# A nanobody against the TFIIH subunit TFB5

The starting design is a nanobody that rests its CDR3 loop between a strand and the helices of its target, general transcription and DNA repair factor IIH subunit TFB5 from Microstromatales incertae sedis. All structures and outcomes here are computed, with nothing measured in a laboratory.

Target sequence: MRAIRSTLLTCDAALKQLLLSLEESRPNNARFVIEDLDETHLLVDSSMVDEIRSLLQEELDKNSWSLQEGA

Starting nanobody: EVQLLESGGGLVQPGGSLRLSCAASGRTSGILFMAWFRQAPGKERELVSEIGGKGSTKYADSVKGRFTISRDNSKNTLYLQMNSLKPEDTAVYYCNALSFLDGTLRNYWGQGTLVTVSS

The two are predicted to dock like this:
């Protein structure tokens, strides 16, 4: 039986694609998406929410120019 | 919910200075990142400057050395110090905040403040 506590994330569509891209580049043991529900919703492992927040902060600090189409 | 309110825009001569402020209110504890964008008439909105969650700053090439972004965490206020202003800096300036809180990951935008650089 797999009883995983899940959290529904509501995301702007572009930010959801960022999250999916971040998960794709991670090792299998660090994945957090349980289900891709629709354009603006993801189901994620509740235990990973704080790590997702930290991941976002790091990626935005590193890659924010590319997300914002920097000059 | 995060509300952003810009102020400090106005008419200034070339070579002048302005300081923009963006007051953040509401559920501001989720803010990961803040930025200034601008949109000149007939052009697309462009990134001017950003400040990341670890305090790192970045600037568009066109404003480097002239603009300084800063944030006062105690007041939840973002600033843009604009020096040596040029006519090409004329635009509506928008404050942006990215927030992740209570299962919601969203960008928030202010209404904008107009900066006009003209003699």
């Amino acid at each position: 039986m797999r009883a995983i506590r899940s959290t529904l994330l509501t995301c702007d569509a572009a930010l959801k694609q960022l999250l999916l891209s971040l998960e794709e580049s991670r090792p299998n043991n660090a994945r957090f998406v349980i289900e891709d529900l629709d354009e603006t919703h993801l189901l994620v492992d509740s235990s990973m929410v704080d790590e997702i927040r930290s991941l976002l902060q790091e990626e935005l600090d590193k890659n924010s120019w590319s997300l914002q189409e920097g000059a | 919910e995060v509300q952003l309110l810009e102020s400090g825009g106005g008419l200034v001569q070339p070579g002048g200075s302005l300081r923009l402020s963006c007051a953040a209110s509401g559920r501001t504890s989720g803010i990961l990142f803040m930025a200034w964008f601008r949109q000149a008439p007939g052009k697309e909105r462009e990134l001017v400057s950003e400040i990341g969650g670890k305090g790192s700053t970045k600037y568009a090439d066109s404003v480097k050395g002239r603009f300084t972004i800063s944030r006062d965490n105690s007041k939840n206020t973002l600033y843009l110090q604009m020096n040596s202003l040029k006519p090409e800096d004329t635009a509506v300036y928008y404050c942006n905040a990215l927030s992740f809180l209570d299962g919601t990951l969203r960008n928030y935008w202010g209404q904008g403040t107009l900066v006009t650089v003209s003699s």

Numbering is sequential along each chain and follows no antibody scheme. In CDR3, Gly103, Leu105 and Asn107 form backbone hydrogen bonds along target Thr10 and Asp12, while Leu98, Phe100 and Leu105 cover a largely hydrophobic surface. CDR1 and CDR2 meet the target helix around Arg53 and Asp61, and the framework lies against target Trp65 and Gln68.

## The CDR2 edge and the CDR3 contacts

Changing Lys54 to Arg in CDR2 leaves predicted binding about the same. Lysine lies against target Asp61 and bonds to it through the backbone, whereas arginine finds no lasting partner. Backbone bonds from binder Ser29, Gly30 and Gly53 also disappear, suggesting that these contacts contribute little. The starting design remains the current lead.

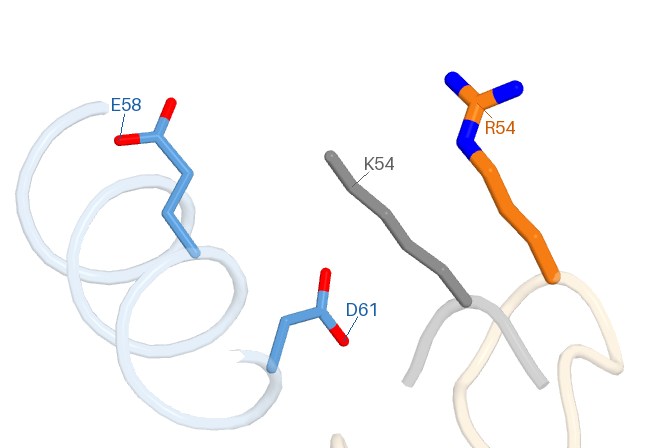
Lys54 to Arg near target Glu58 and Asp61, with the old side chain gray, the new one orange and target residues blue. In every panel, a dashed line is a polar contact in that particular model; the text counts only contacts that most of the models share.

A CDR3 mutant combining Phe100 to Leu and Asn107 to Tyr is predicted to weaken binding and is dropped. Phenylalanine fills a pocket of target Leu9, Val49, Ile52, Arg53 and Leu56, of which leucine keeps only Arg53. Tyrosine gains contacts with target Leu15, Trp65 and Leu67, so the underfilled pocket is the likelier cause, though neither change is isolated.

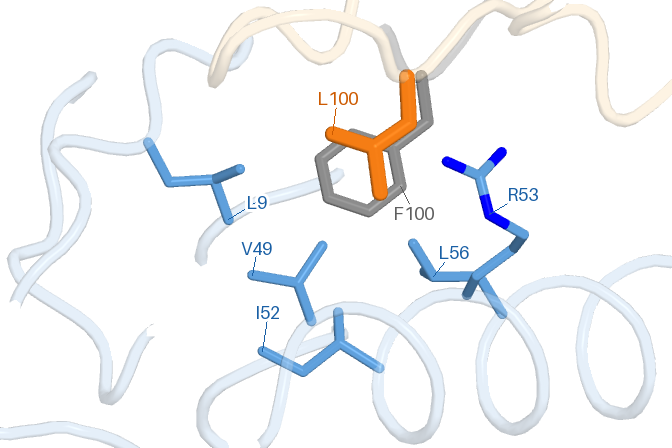
Phe100 to Leu among target Leu9, Val49, Ile52, Arg53 and Leu56.

Gly103 to Phe makes no appreciable difference to predicted binding and is not kept. The backbone bond to target Thr10 survives, and the ring reaches target Thr7, Leu9 and Val49. Binder Arg106 gains a salt bridge to target Asp12, but lost CDR1 and framework contacts may offset these gains.

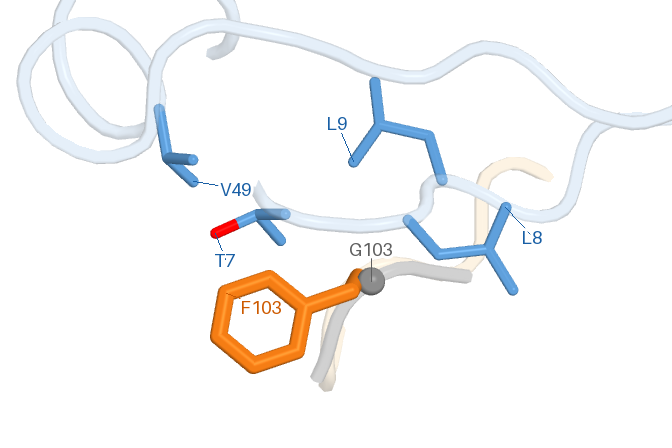
Gly103 to Phe beside target Thr7, Leu8, Leu9 and Val49.

## CDR1 and CDR2 along the target helix

Together, Leu32 to Gln, Gly52 to Arg, Tyr59 to Phe and Thr104 to Gly are predicted to weaken binding greatly, and the current lead stands. The mutant cannot be placed reliably on the target. Of the original residues, only Leu32 makes substantial contact, with target Arg53, Leu56 and Gln57. A polar replacement could spoil that packing, but the other changes might equally distort the loops.

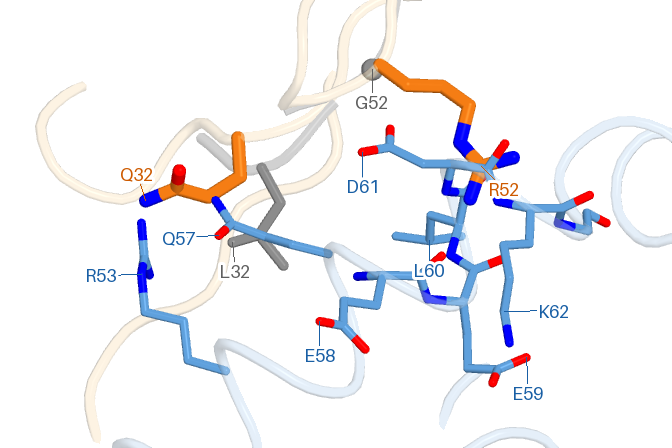
Leu32 to Gln and Gly52 to Arg, overlaid on the current lead's pose near target Arg53, Gln57, Leu60 and Asp61.

On its own, Glu50 to Ser is predicted to weaken binding, so glutamate stays. This CDR2 residue lies against target Trp65, and with serine the binding pose becomes uncertain. Serine may be too short to support that target loop.

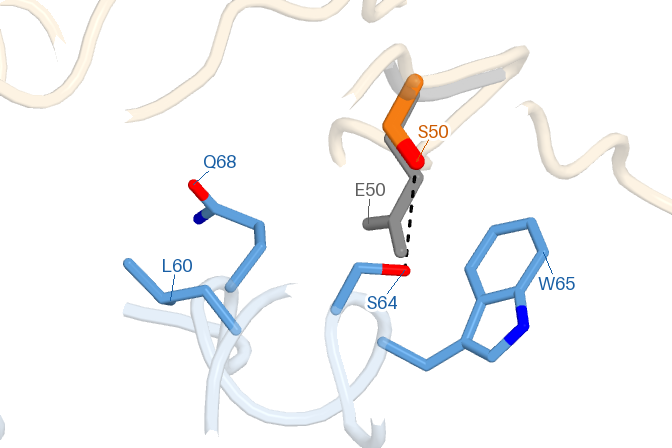
Glu50 to Ser near target Leu60, Ser64, Trp65 and Gln68.

Pairing Phe33 to Arg in CDR1 with Ser56 to Arg in CDR2 is predicted to strengthen binding, and this mutant becomes the current lead. Position 33 gives up most of its packing against target Leu60. Where Ser56 only grazed target Asp61, Arg56 rests against it and donates a hydrogen bond to the Leu60 backbone. A long, positive side chain plausibly suits this acidic helix end, although credit cannot be divided between the arginines.

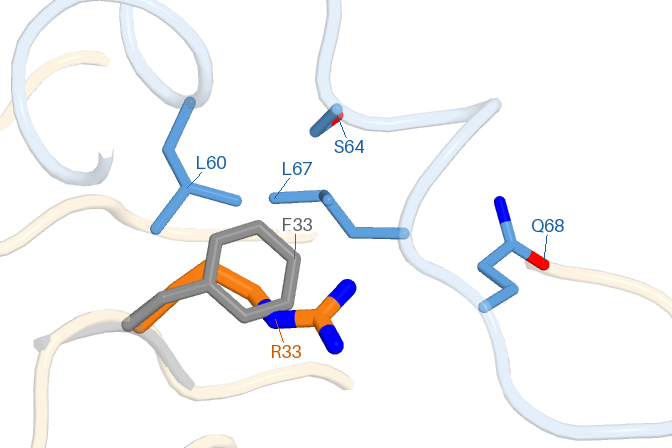
Phe33 to Arg near target Leu60, Ser64, Leu67 and Gln68.

With Ser29 to Arg, predicted binding is essentially unchanged, and serine is retained. Both residues merely brush target Arg53, suggesting that this CDR1 position is peripheral.

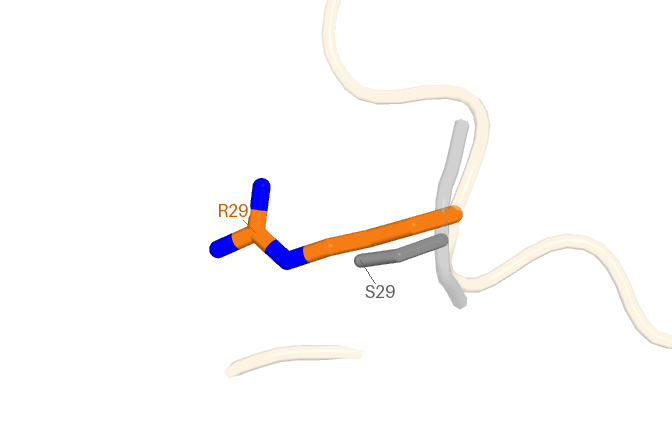
Ser29 to Arg, with no target residue near enough to be drawn.

## CDR3 and its neighbours around target Leu15

Arg56 to His with Leu105 to Met is predicted to weaken binding sharply, and neither is kept. No dependable pose emerges. The changes put at risk both the arginine's bond to target Leu60 and the leucine's fit against target Cys11, Leu15, Leu19 and Leu56. Either histidine's shorter reach or methionine's different shape could be responsible.

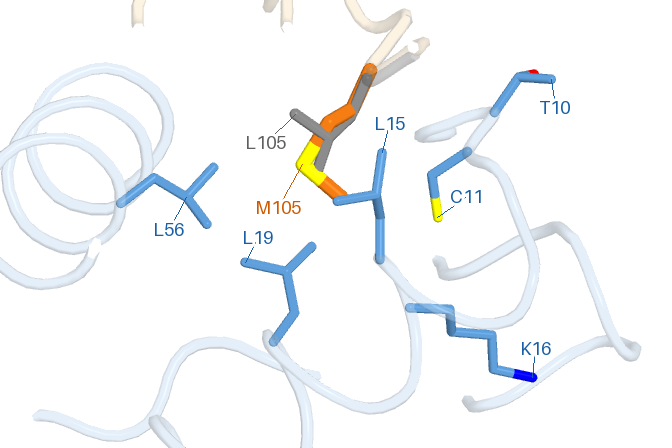
Leu105 to Met among target Cys11, Leu15, Leu19 and Leu56.

Asn107 to Ala is predicted to strengthen binding and joins the current lead. Alanine keeps the backbone bond to target Asp12 and gives up asparagine's bond to the backbone of target Leu67, while binder Leu32 gains packing against target Gln57. A small nonpolar group may be easier to accommodate here than an amide, but the contacts do not clearly explain the gain.

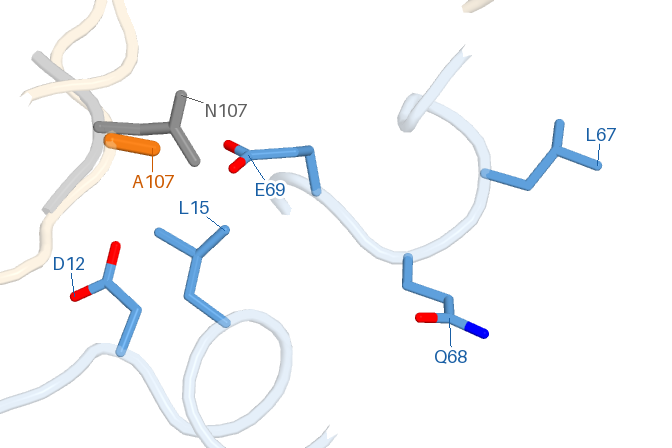
Asn107 to Ala near target Asp12, Leu15 and Leu67.

A mutant carrying Gly53 to Glu, Lys54 to Leu, Leu98 to Thr and Leu105 to Ile is predicted to weaken binding greatly and is discarded. Glu53 trades a backbone bond to target Asp61 for a salt bridge with target Arg53 and a bond to Gln57, while Leu54 makes little contact. In CDR3, position 98 loses target Trp65, position 105 loses target Leu19, and Phe100 loses target Leu56. New polar contacts apparently cannot make up for poorer hydrophobic packing.

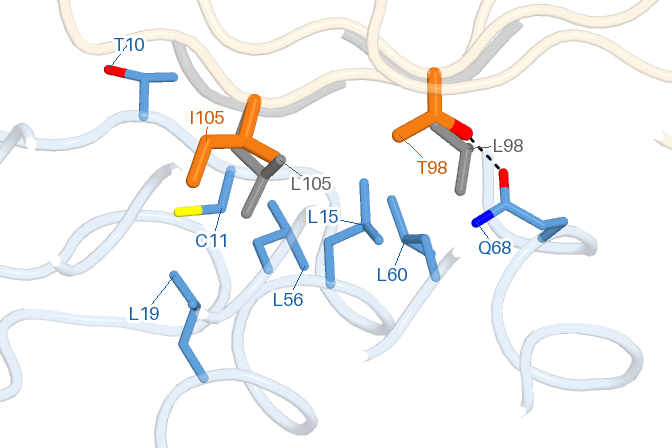
Leu105 to Ile and Leu98 to Thr near target Leu15, Leu19, Leu56 and Leu60.

The single change Leu98 to Tyr is predicted to weaken binding, so leucine remains. Both side chains touch target Leu15, Leu60 and Trp65, but with tyrosine, binder Leu105 loses target Leu19. The larger ring may disturb the seating of CDR3.

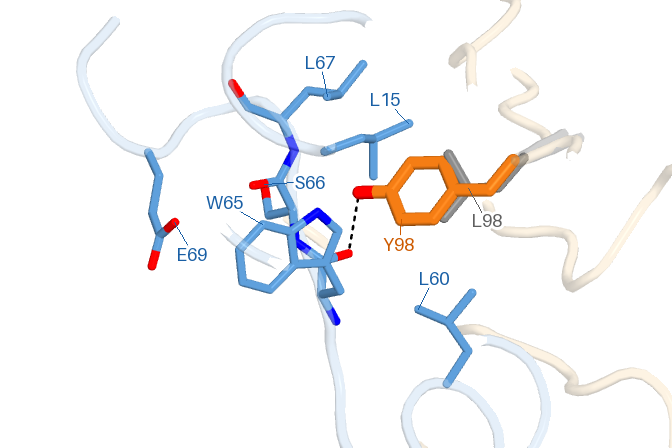
Leu98 to Tyr beside target Leu15, Leu60 and Trp65.

Combining Arg33 to Ser, Leu98 to Ile, Phe100 to Leu and Arg106 to Pro is predicted to weaken binding severely. The mutant has no trustworthy pose and is set aside. In the current lead, Arg33 bonds to the backbone of target Trp65, Phe100 fills its pocket, and Arg106 pairs with target Asp12. Losing these side chains could matter, as could a proline beside the backbone bonds of Leu105.

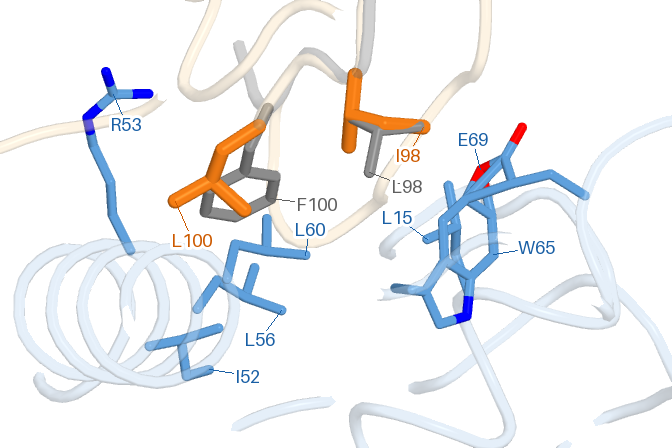
Phe100 to Leu and Leu98 to Ile, overlaid on the current lead's pose near target Leu15, Ile52, Arg53, Leu56 and Leu60.

Leu98 to Val, Gly103 to Pro, Leu105 to Ile and Arg106 to Thr are jointly predicted to weaken binding by a wide margin, and none is adopted. The mutant's placement is again uncertain. Proline has no backbone NH and could disrupt the pairing of position 103 with target Thr10, while threonine cannot reproduce the salt bridge to target Asp12. The individual effects remain unresolved.

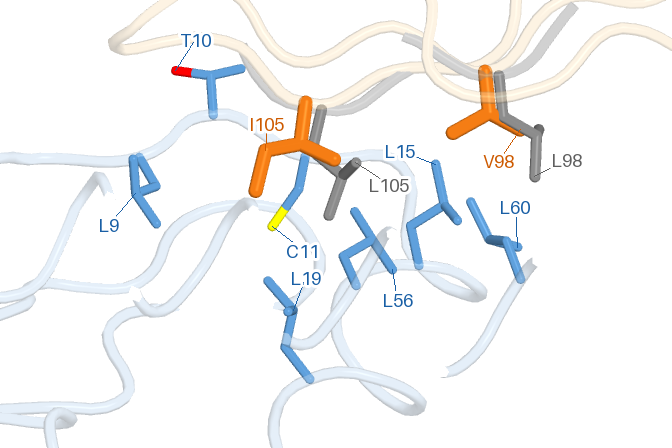
Leu105 to Ile and Leu98 to Val near target Cys11, Leu15, Leu19, Leu56 and Leu60.

Gly53 to Ser with Leu98 to Val leaves predicted binding level with the current lead, which is retained. Serine bonds to target Gln57 in place of glycine's backbone bond to Asp61. Valine preserves contact with target Leu15, Leu60 and Trp65, so it is unlikely to explain the preceding mutant's loss by itself.

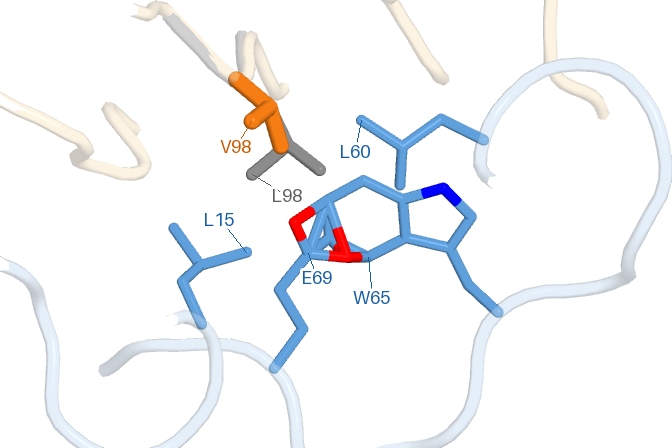
Leu98 to Val beside target Leu15, Leu60 and Trp65.

## The CDR3 tip and the target strand

As a group, Leu98 to Ile, Leu101 to Asp, Gly103 to Asp and Arg106 to Lys are predicted to strengthen binding, and all enter the current lead. Ile98 keeps leucine's partners, Asp103 keeps the backbone bond to target Thr10, and Lys106 touches target Asp12 without the former salt bridge. Position 101, previously out of contact, now skims target Arg53, and the unchanged binder Asp102 gains a salt bridge to that arginine. A more acidic tip may complement its positive charge, though no single change can be credited.

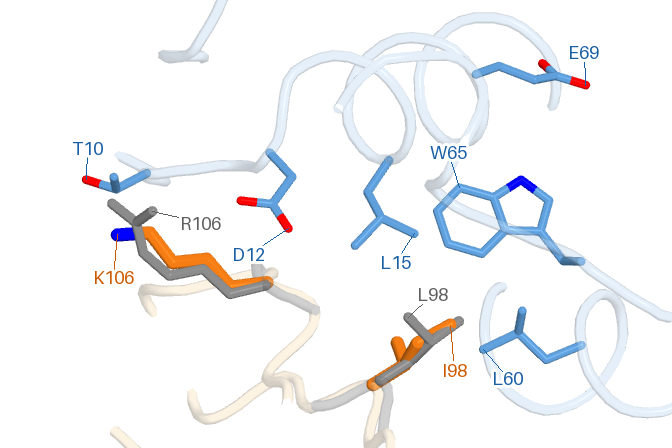
Leu98 to Ile and Arg106 to Lys near target Asp12, Leu15, Leu60 and Trp65.

After Lys58 to Tyr and Asp103 to Ser, predicted binding holds steady, and neither is carried forward. Tyrosine loses lysine's bond to the backbone of target Lys62 and only grazes Ser64. Serine maintains the backbone pairing with target Thr10, suggesting that charge at position 103 is dispensable.

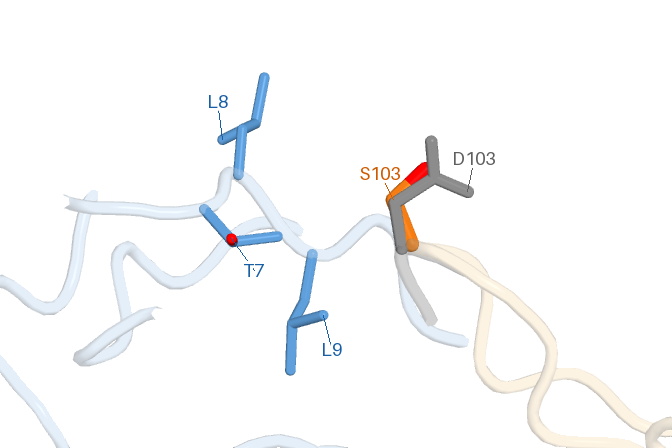
Asp103 to Ser beside target Thr7, Leu8 and Leu9.

## The whole interface

The best design carries Phe33 to Arg, Ser56 to Arg, Leu98 to Ile, Leu101 to Asp, Gly103 to Asp, Arg106 to Lys and Asn107 to Ala. Its interface is modelled with confidence, and its predicted binding is far stronger than that of the starting design.

Final nanobody: EVQLLESGGGLVQPGGSLRLSCAASGRTSGILRMAWFRQAPGKERELVSEIGGKGRTKYADSVKGRFTISRDNSKNTLYLQMNSLKPEDTAVYYCNAISFDDDTLKAYWGQGTLVTVSS

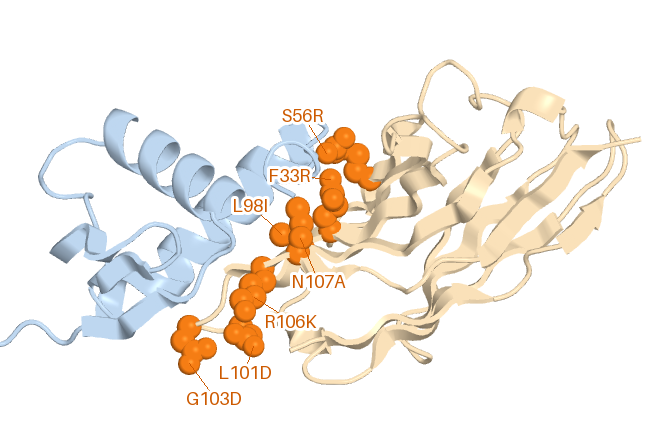
The final complex, with the target pale blue, the binder pale orange and side chains that differ from the start as orange spheres.

The predictions favor a CDR3 that pairs its backbone with target Thr10 and Asp12 while covering the adjacent hydrophobic surface. On the binder, that means keeping the aromatic Phe100 and the aliphatic Leu105, with leucine, isoleucine or valine at 98 and a small alanine at 107. Position 103 accepts varied side chains as long as its backbone bond persists.

Around this core, the predictions favor keeping Leu32 and Glu50 and, on the evidence of combined changes, arginines at 33 and 56 and an acidic tip near target Arg53. They argue against tyrosine at 98 and serine at 50. Less certainly, because these occur only alongside other changes, they also discourage shrinking Phe100, replacing Leu105, making position 98 polar or introducing proline into the paired stretch of CDR3.